The target is an L,D-TPase catalytic domain-containing protein from Bacillus.

Target sequence: MSSPRGKYTIGSAFGRQGNPGTKLPFINLTQNHVWVDDSTSPYYNTLQEKPVRGRWKSAKNMYIPAYDYGFVINYNTESRTPYKGSAIFFHVSTSWTEGCTGVDKQNVIDMLRWIDPGKNPVIIQTPEHELTNY

Starting nanobody, numbered sequentially along the chain: QVQLVESGGGLVQAGGSLRLSCAASGFTISNYLMHWYRQAPGKEREWVAAIISGDGRTHYADSVKGRFTISRDNAKNTVYLQMNSLKPEDTAVYYCNVEIIRGGIPTGKYWGQGTQVTVSS

Modelled complex:
Amino acid sequence: MSSPRGKYTIGSAFGRQGNPGTKLPFINLTQNHVWVDDSTSPYYNTLQEKPVRGRWKSAKNMYIPAYDYGFVINYNTESRTPYKGSAIFFHVSTSWTEGCTGVDKQNVIDMLRWIDPGKNPVIIQTPEHELTNY
Amino acid sequence: QVQLVESGGGLVQAGGSLRLSCAASGFTISNYLMHWYRQAPGKEREWVAAIISGDGRTHYADSVKGRFTISRDNAKNTVYLQMNSLKPEDTAVYYCNVEIIRGGIPTGKYWGQGTQVTVSS
């Protein structure tokens, strides 16, 4: 799956290895943290904690090495429209990432330390030749 | 101050109906995810139904689908649970809940005191 094109605001940071010095709100991930990808759930496209208690039928485990550091890209996080896609993160690279943006760990740390929510930062996801449209 | 006050519980025969109300104050219900949960004696609290912010899409646990209907009256800032075809296994304390979610992240969760529903066989 490819990442959706567009200009998006940056949400909360998260990680398994502690706050690297970000000014973003930071979520310390635990083994109970999941991101709900069940489009039939009222919790679709949100961070939740186990146990499920009937709230969703599927969710992505957040406690994985790719999420040692990352942040939320605010795609479909307000309307949470079913089947438009869920779980868009900027995170540490792995061999393959499904619909997510991944880079090496130190670059993720550097970005998290650099981002200033008071300056209304955005991320633009587009092929290079279309960048000037934004 | 956020407050949720449930009412409408009681004793009812199997096959009967009840309508629960959750009067909310301190926030506007149409802006937030509103839920009903229930907890039977000796059991863990379980989710029953939800109505989402904005367009008011509704969601139900499999155990109540087709029998229960969640709704809201924005003018009265009140959420309802219409419970039809009640069974003894629906016996529980029913709780209203609001969850505040920003950018996919829960930032607050509030519960009412609960209202008892008892279904006799």

All structures and binding effects described here come from computation rather than measurement.

## Mutant 1: Ile101His

Ile101His is predicted to weaken binding relative to the starting nanobody, our first template. Both side chains lie against the target's Thr46 from this CDR3 position. Since the contact survives, the loss may reflect a polar ring suiting the spot less well than a branched hydrocarbon.

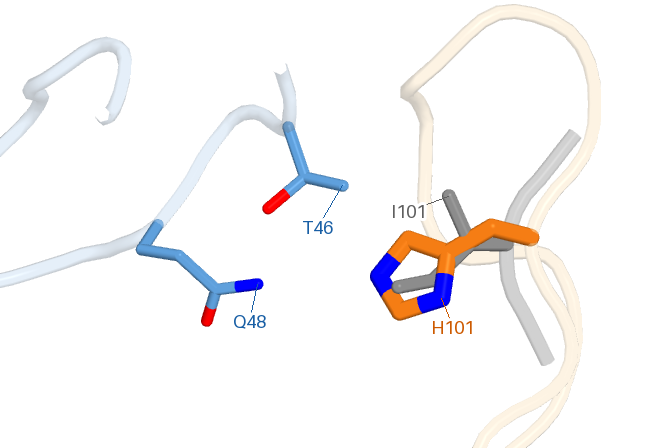
Ile101His beside target Thr46 and Gln48, with the old side chain gray, the new one orange and target residues blue. Throughout, dashed lines are the polar contacts of just the one model drawn; the text follows the consensus of the predictions, so the two can differ.

## Mutant 2: Leu33Met

With Leu33Met, predicted affinity increases. Leucine in CDR1 packs against the target's Tyr43, while methionine reaches both Tyr43 and Pro42. Its longer, flexible chain probably fits these neighboring rings better. The binder's Arg45 also gains a backbone hydrogen bond to target Arg53. This mutant becomes the template.

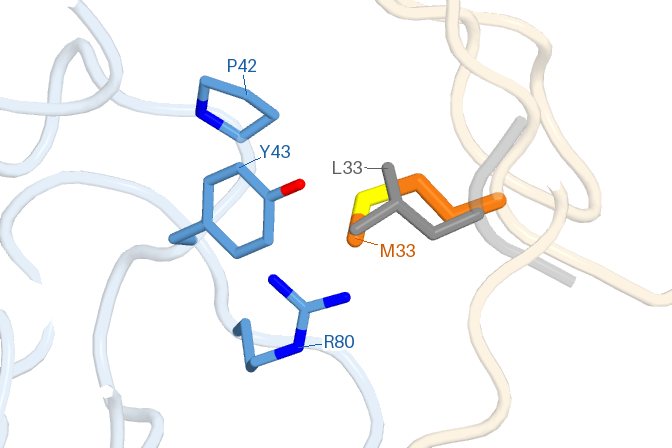
Leu33Met with target Pro42, Tyr43 and Arg80.

## Mutant 3: Pro106Leu

Pro106Leu leaves predicted affinity about the same. The CDR3 proline rests on target Leu47, whereas leucine finds no lasting partner. Hydrogen bonds from binder His35 to target Tyr43 and from binder Arg45 to target Arg53 also disappear. The contacts do not explain why these losses cost so little. The template stays.

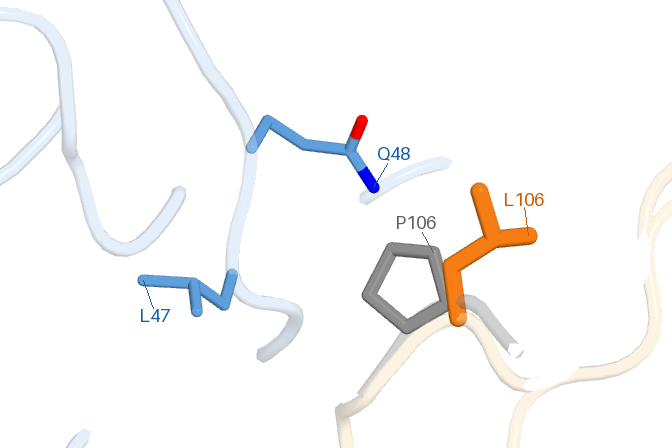
Pro106Leu near target Leu47 and Gln48.

## Mutant 4: Gly104Leu

Gly104Leu is expected to be a much weaker binder. The CDR3 glycine makes a backbone-to-backbone hydrogen bond with target Leu47, and with leucine the nanobody cannot be placed reliably. Glycine probably allows a close approach, or a backbone bend, that a side chain hinders.

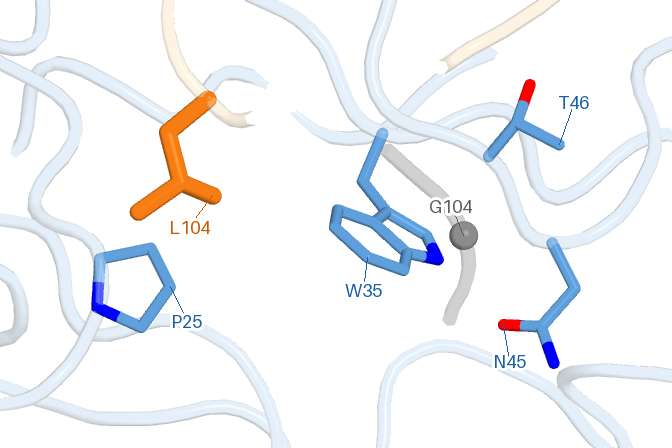
Gly104Leu laid onto the template's pose, with target Pro25, Trp35, Asn45 and Thr46.

## Mutant 5: His59Lys

The modelled interface deteriorates sharply with His59Lys. In CDR2, histidine hydrogen-bonds to the backbone of target Thr40 and sits against Ser41 and Pro42. The mutant has no dependable bound position. Lysine can donate hydrogen bonds, but its flexible, charged chain seems a poor substitute for a compact ring.

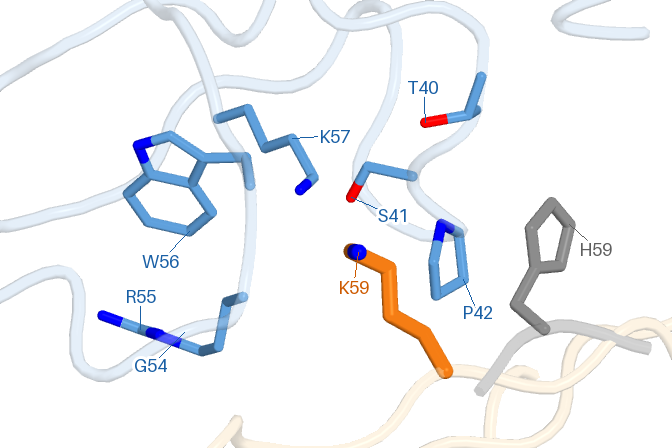
His59Lys with target Thr40, Ser41, Pro42 and the stretch from Gly54 to Lys57.

## Mutant 6: Ala50Val

Ala50Val comes out far behind in the prediction. The methyl group of this CDR2 alanine touches target Pro42, and valine leaves the binding arrangement uncertain. Both residues are hydrophobic, so the likely problem is shape: a branch close to the backbone may crowd a snug contact.

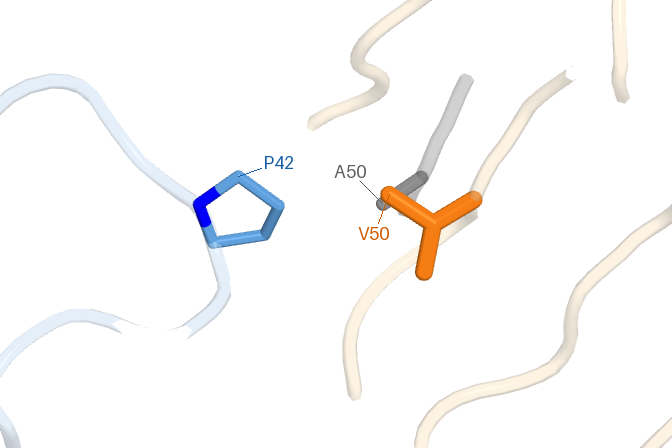
Ala50Val beside target Pro42.

## Mutant 7: His59Asn

Predicted affinity decreases steeply with His59Asn, and again no convincing complex emerges. Asparagine can often imitate histidine's hydrogen bonding, but it offers less surface to target Ser41 and Pro42. Together with the lysine result, this suggests that both the ring's packing and its alignment with the Thr40 backbone matter.

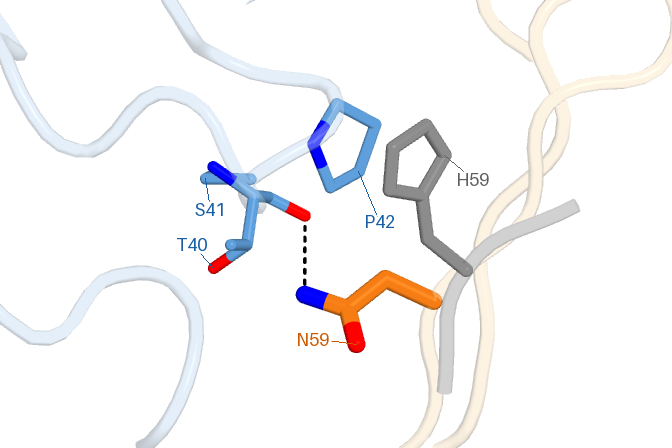
His59Asn with target Thr40, Ser41 and Pro42.

## Mutant 8: Ile105Phe

Ile105Phe comes out roughly level in the prediction. This CDR3 isoleucine nestles against the target's Ser12, Ile27, Trp35 and Leu47. Phenylalanine keeps those partners and adds Phe14 and Val72. The largely hydrophobic patch apparently accepts either side chain, but touching more of it brings no clear gain, so isoleucine stays.

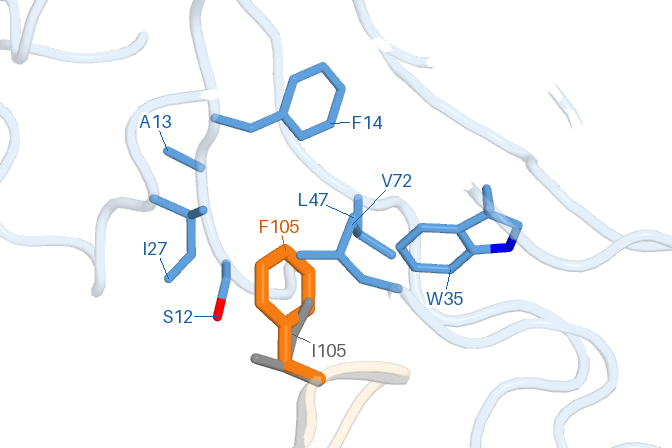
Ile105Phe among target Ser12, Ala13, Phe14, Ile27, Trp35, Leu47 and Val72.

## Mutant 9: Glu99Val

Glu99Val is predicted to weaken binding greatly. In the template, this CDR3 glutamate lies against target Tyr43 and hydrogen-bonds to it. With valine, the complex is no longer modelled with confidence. A short, branched hydrocarbon lacks both glutamate's reach and its polar tip, and either loss could be responsible.

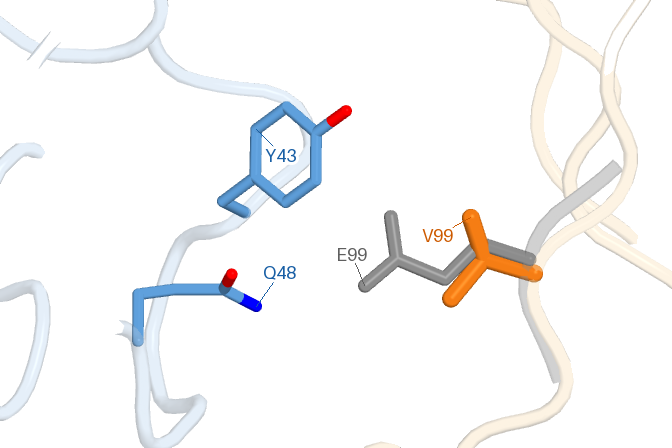
Glu99Val with target Tyr43 and Gln48.

## Mutant 10: Gly103Phe

Gly103Phe is expected to be a far weaker binder. The CDR3 glycine hydrogen-bonds through its backbone to target Glu78, while the mutant has no well-defined position on the target. A purely nonpolar ring may be a poor neighbor for that acidic side chain, though without reliable contacts this remains a guess.

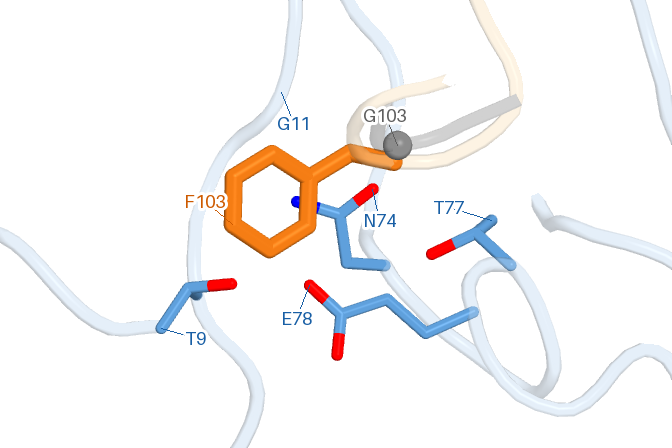
Gly103Phe with target Thr9, Gly11, Asn74, Thr77 and Glu78.

## Mutant 11: Ala50Tyr

With Ala50Tyr, the modelled interface deteriorates. Tyrosine only grazes the target Pro42 that alanine packed against, and the nanobody shifts. Binder His35 loses its packing on target Tyr43, binder Tyr37 its hydrogen bond to that residue, and binder Glu44 its salt bridge to target Arg53. Space at position 50 appears limited, although the contacts do not show why tyrosine costs less than valine.

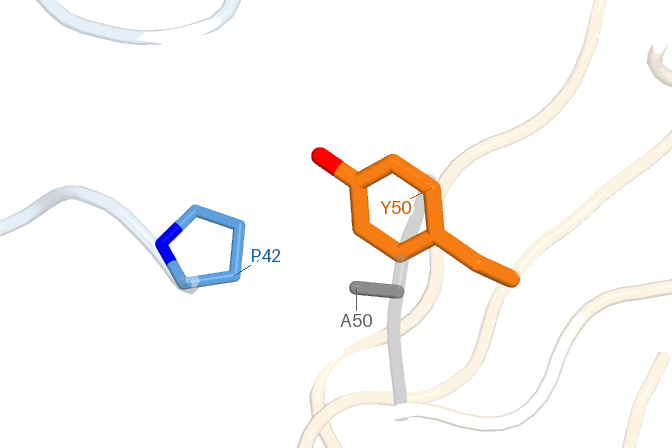
Ala50Tyr beside target Pro42.

## Mutant 12: Gly104Glu

Gly104Glu comes out far behind in the prediction. The template's backbone hydrogen bond to target Leu47 gives way to a complex too uncertain to interpret. A charged side chain fares as poorly as hydrophobic leucine, which suggests that this position depends on glycine's small size or backbone freedom.

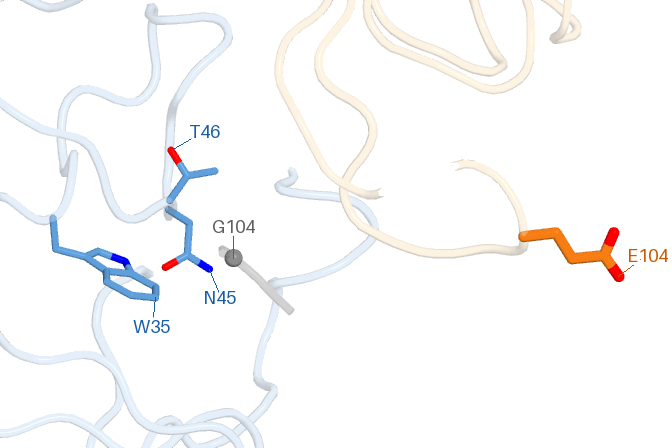
Gly104Glu laid onto the template's pose, with target Trp35, Asn45 and Thr46.

## Mutant 13: Gly103Tyr

Gly103Tyr is predicted to strengthen binding. Where glycine offered only a backbone hydrogen bond to target Glu78, tyrosine packs against Asn74 and Glu78 and still hydrogen-bonds to Glu78. The binder's Gly104 also gains a backbone-to-backbone bond with target Thr77. Tyrosine differs from phenylalanine only by a hydroxyl, so that group probably makes the ring compatible with this polar surface. This mutant is the new template.

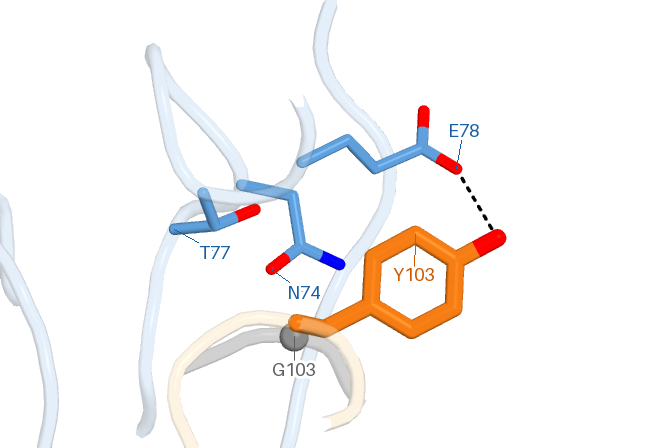
Gly103Tyr with target Asn74, Thr77 and Glu78.

## Mutant 14: Tyr103Lys

Predicted affinity decreases with Tyr103Lys. Lysine stays against target Asn74 but loses tyrosine's packing and hydrogen bond with Glu78. Despite the opposite charges, no salt bridge appears. The site seems to prefer a ring with a polar tip over a flexible cation, and tyrosine stays.

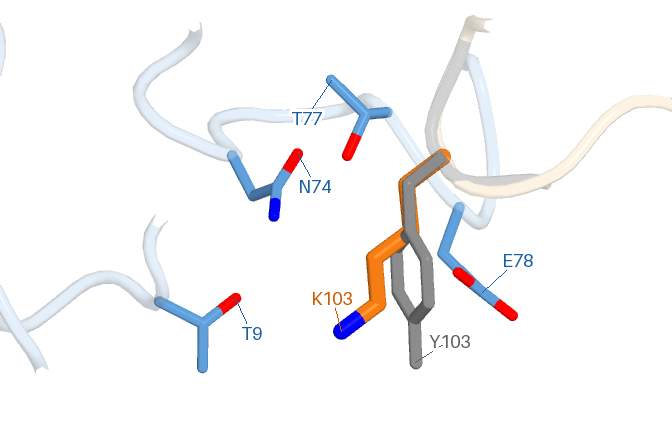
Tyr103Lys with target Thr9, Asn74, Thr77 and Glu78.

## Mutant 15: Lys109Ser

The modelled interface improves with Lys109Ser. The CDR3 lysine holds its positive charge close to the target's Arg55, which is also positive. Small, neutral serine makes no persistent contact with the target, so the benefit probably comes from relieving repulsion. The swap joins the template.

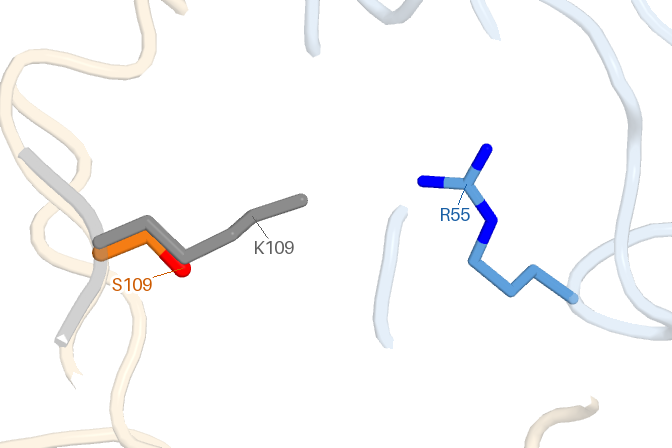
Lys109Ser near target Arg55.

## Mutant 16: Asn97Tyr

Asn97Tyr is expected to be a much weaker binder. At the base of CDR3, asparagine and tyrosine alike only brush target Tyr43, so the contacts do not account for the drop. The larger ring might disturb neighboring binder residues. The template is unchanged.

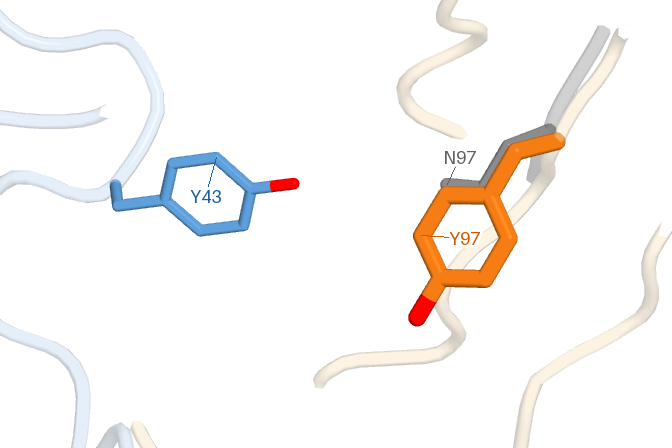
Asn97Tyr near target Tyr43.

## What the target wants

The best design is Leu33Met+Gly103Tyr+Lys109Ser. It comes out far ahead of the starting nanobody in the prediction, with a confidently modelled interface.

Final sequence: QVQLVESGGGLVQAGGSLRLSCAASGFTISNYMMHWYRQAPGKEREWVAAIISGDGRTHYADSVKGRFTISRDNAKNTVYLQMNSLKPEDTAVYYCNVEIIRYGIPTGSYWGQGTQVTVSS

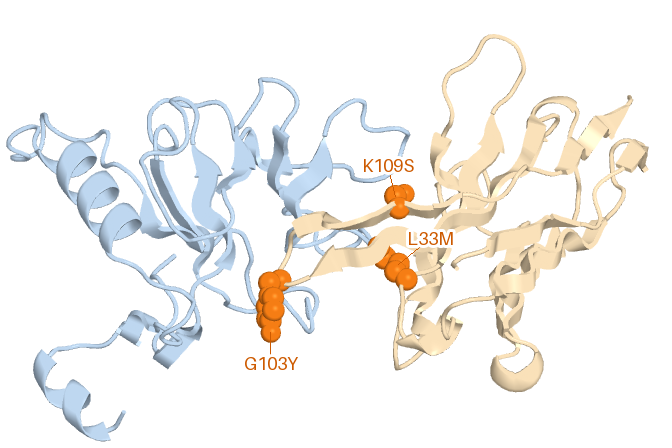
The whole final complex, with the target pale blue, the binder pale orange and side chains that differ from the start as orange spheres.

The predictions favor a close fit around the target's Pro42 and Tyr43. On the binder, that means flexible, hydrophobic Met33, small Ala50 and the ring of His59, which also bonds to the target's Thr40 backbone. Glu99 and Asn97 are best kept. Binder His35, Tyr37, Trp47 and Ile52 complete this surface, though none was varied.

Further along CDR3, the predictions favor isoleucine over histidine at 101 and tyrosine at 103, against target Asn74 and Glu78. Glycine at 104 supplies backbone bonds to target Leu47 and Thr77. Position 105 accepts isoleucine or phenylalanine on the hydrophobic patch formed by target Ile27, Trp35 and Leu47, and 106 tolerates proline or leucine.

The modelled results argue against added bulk at binder positions 50, 97 and 104, replacing His59, putting valine at 99, and using phenylalanine or lysine at 103. At 109, they favor a small, neutral side chain over a positive charge facing the target's Arg55.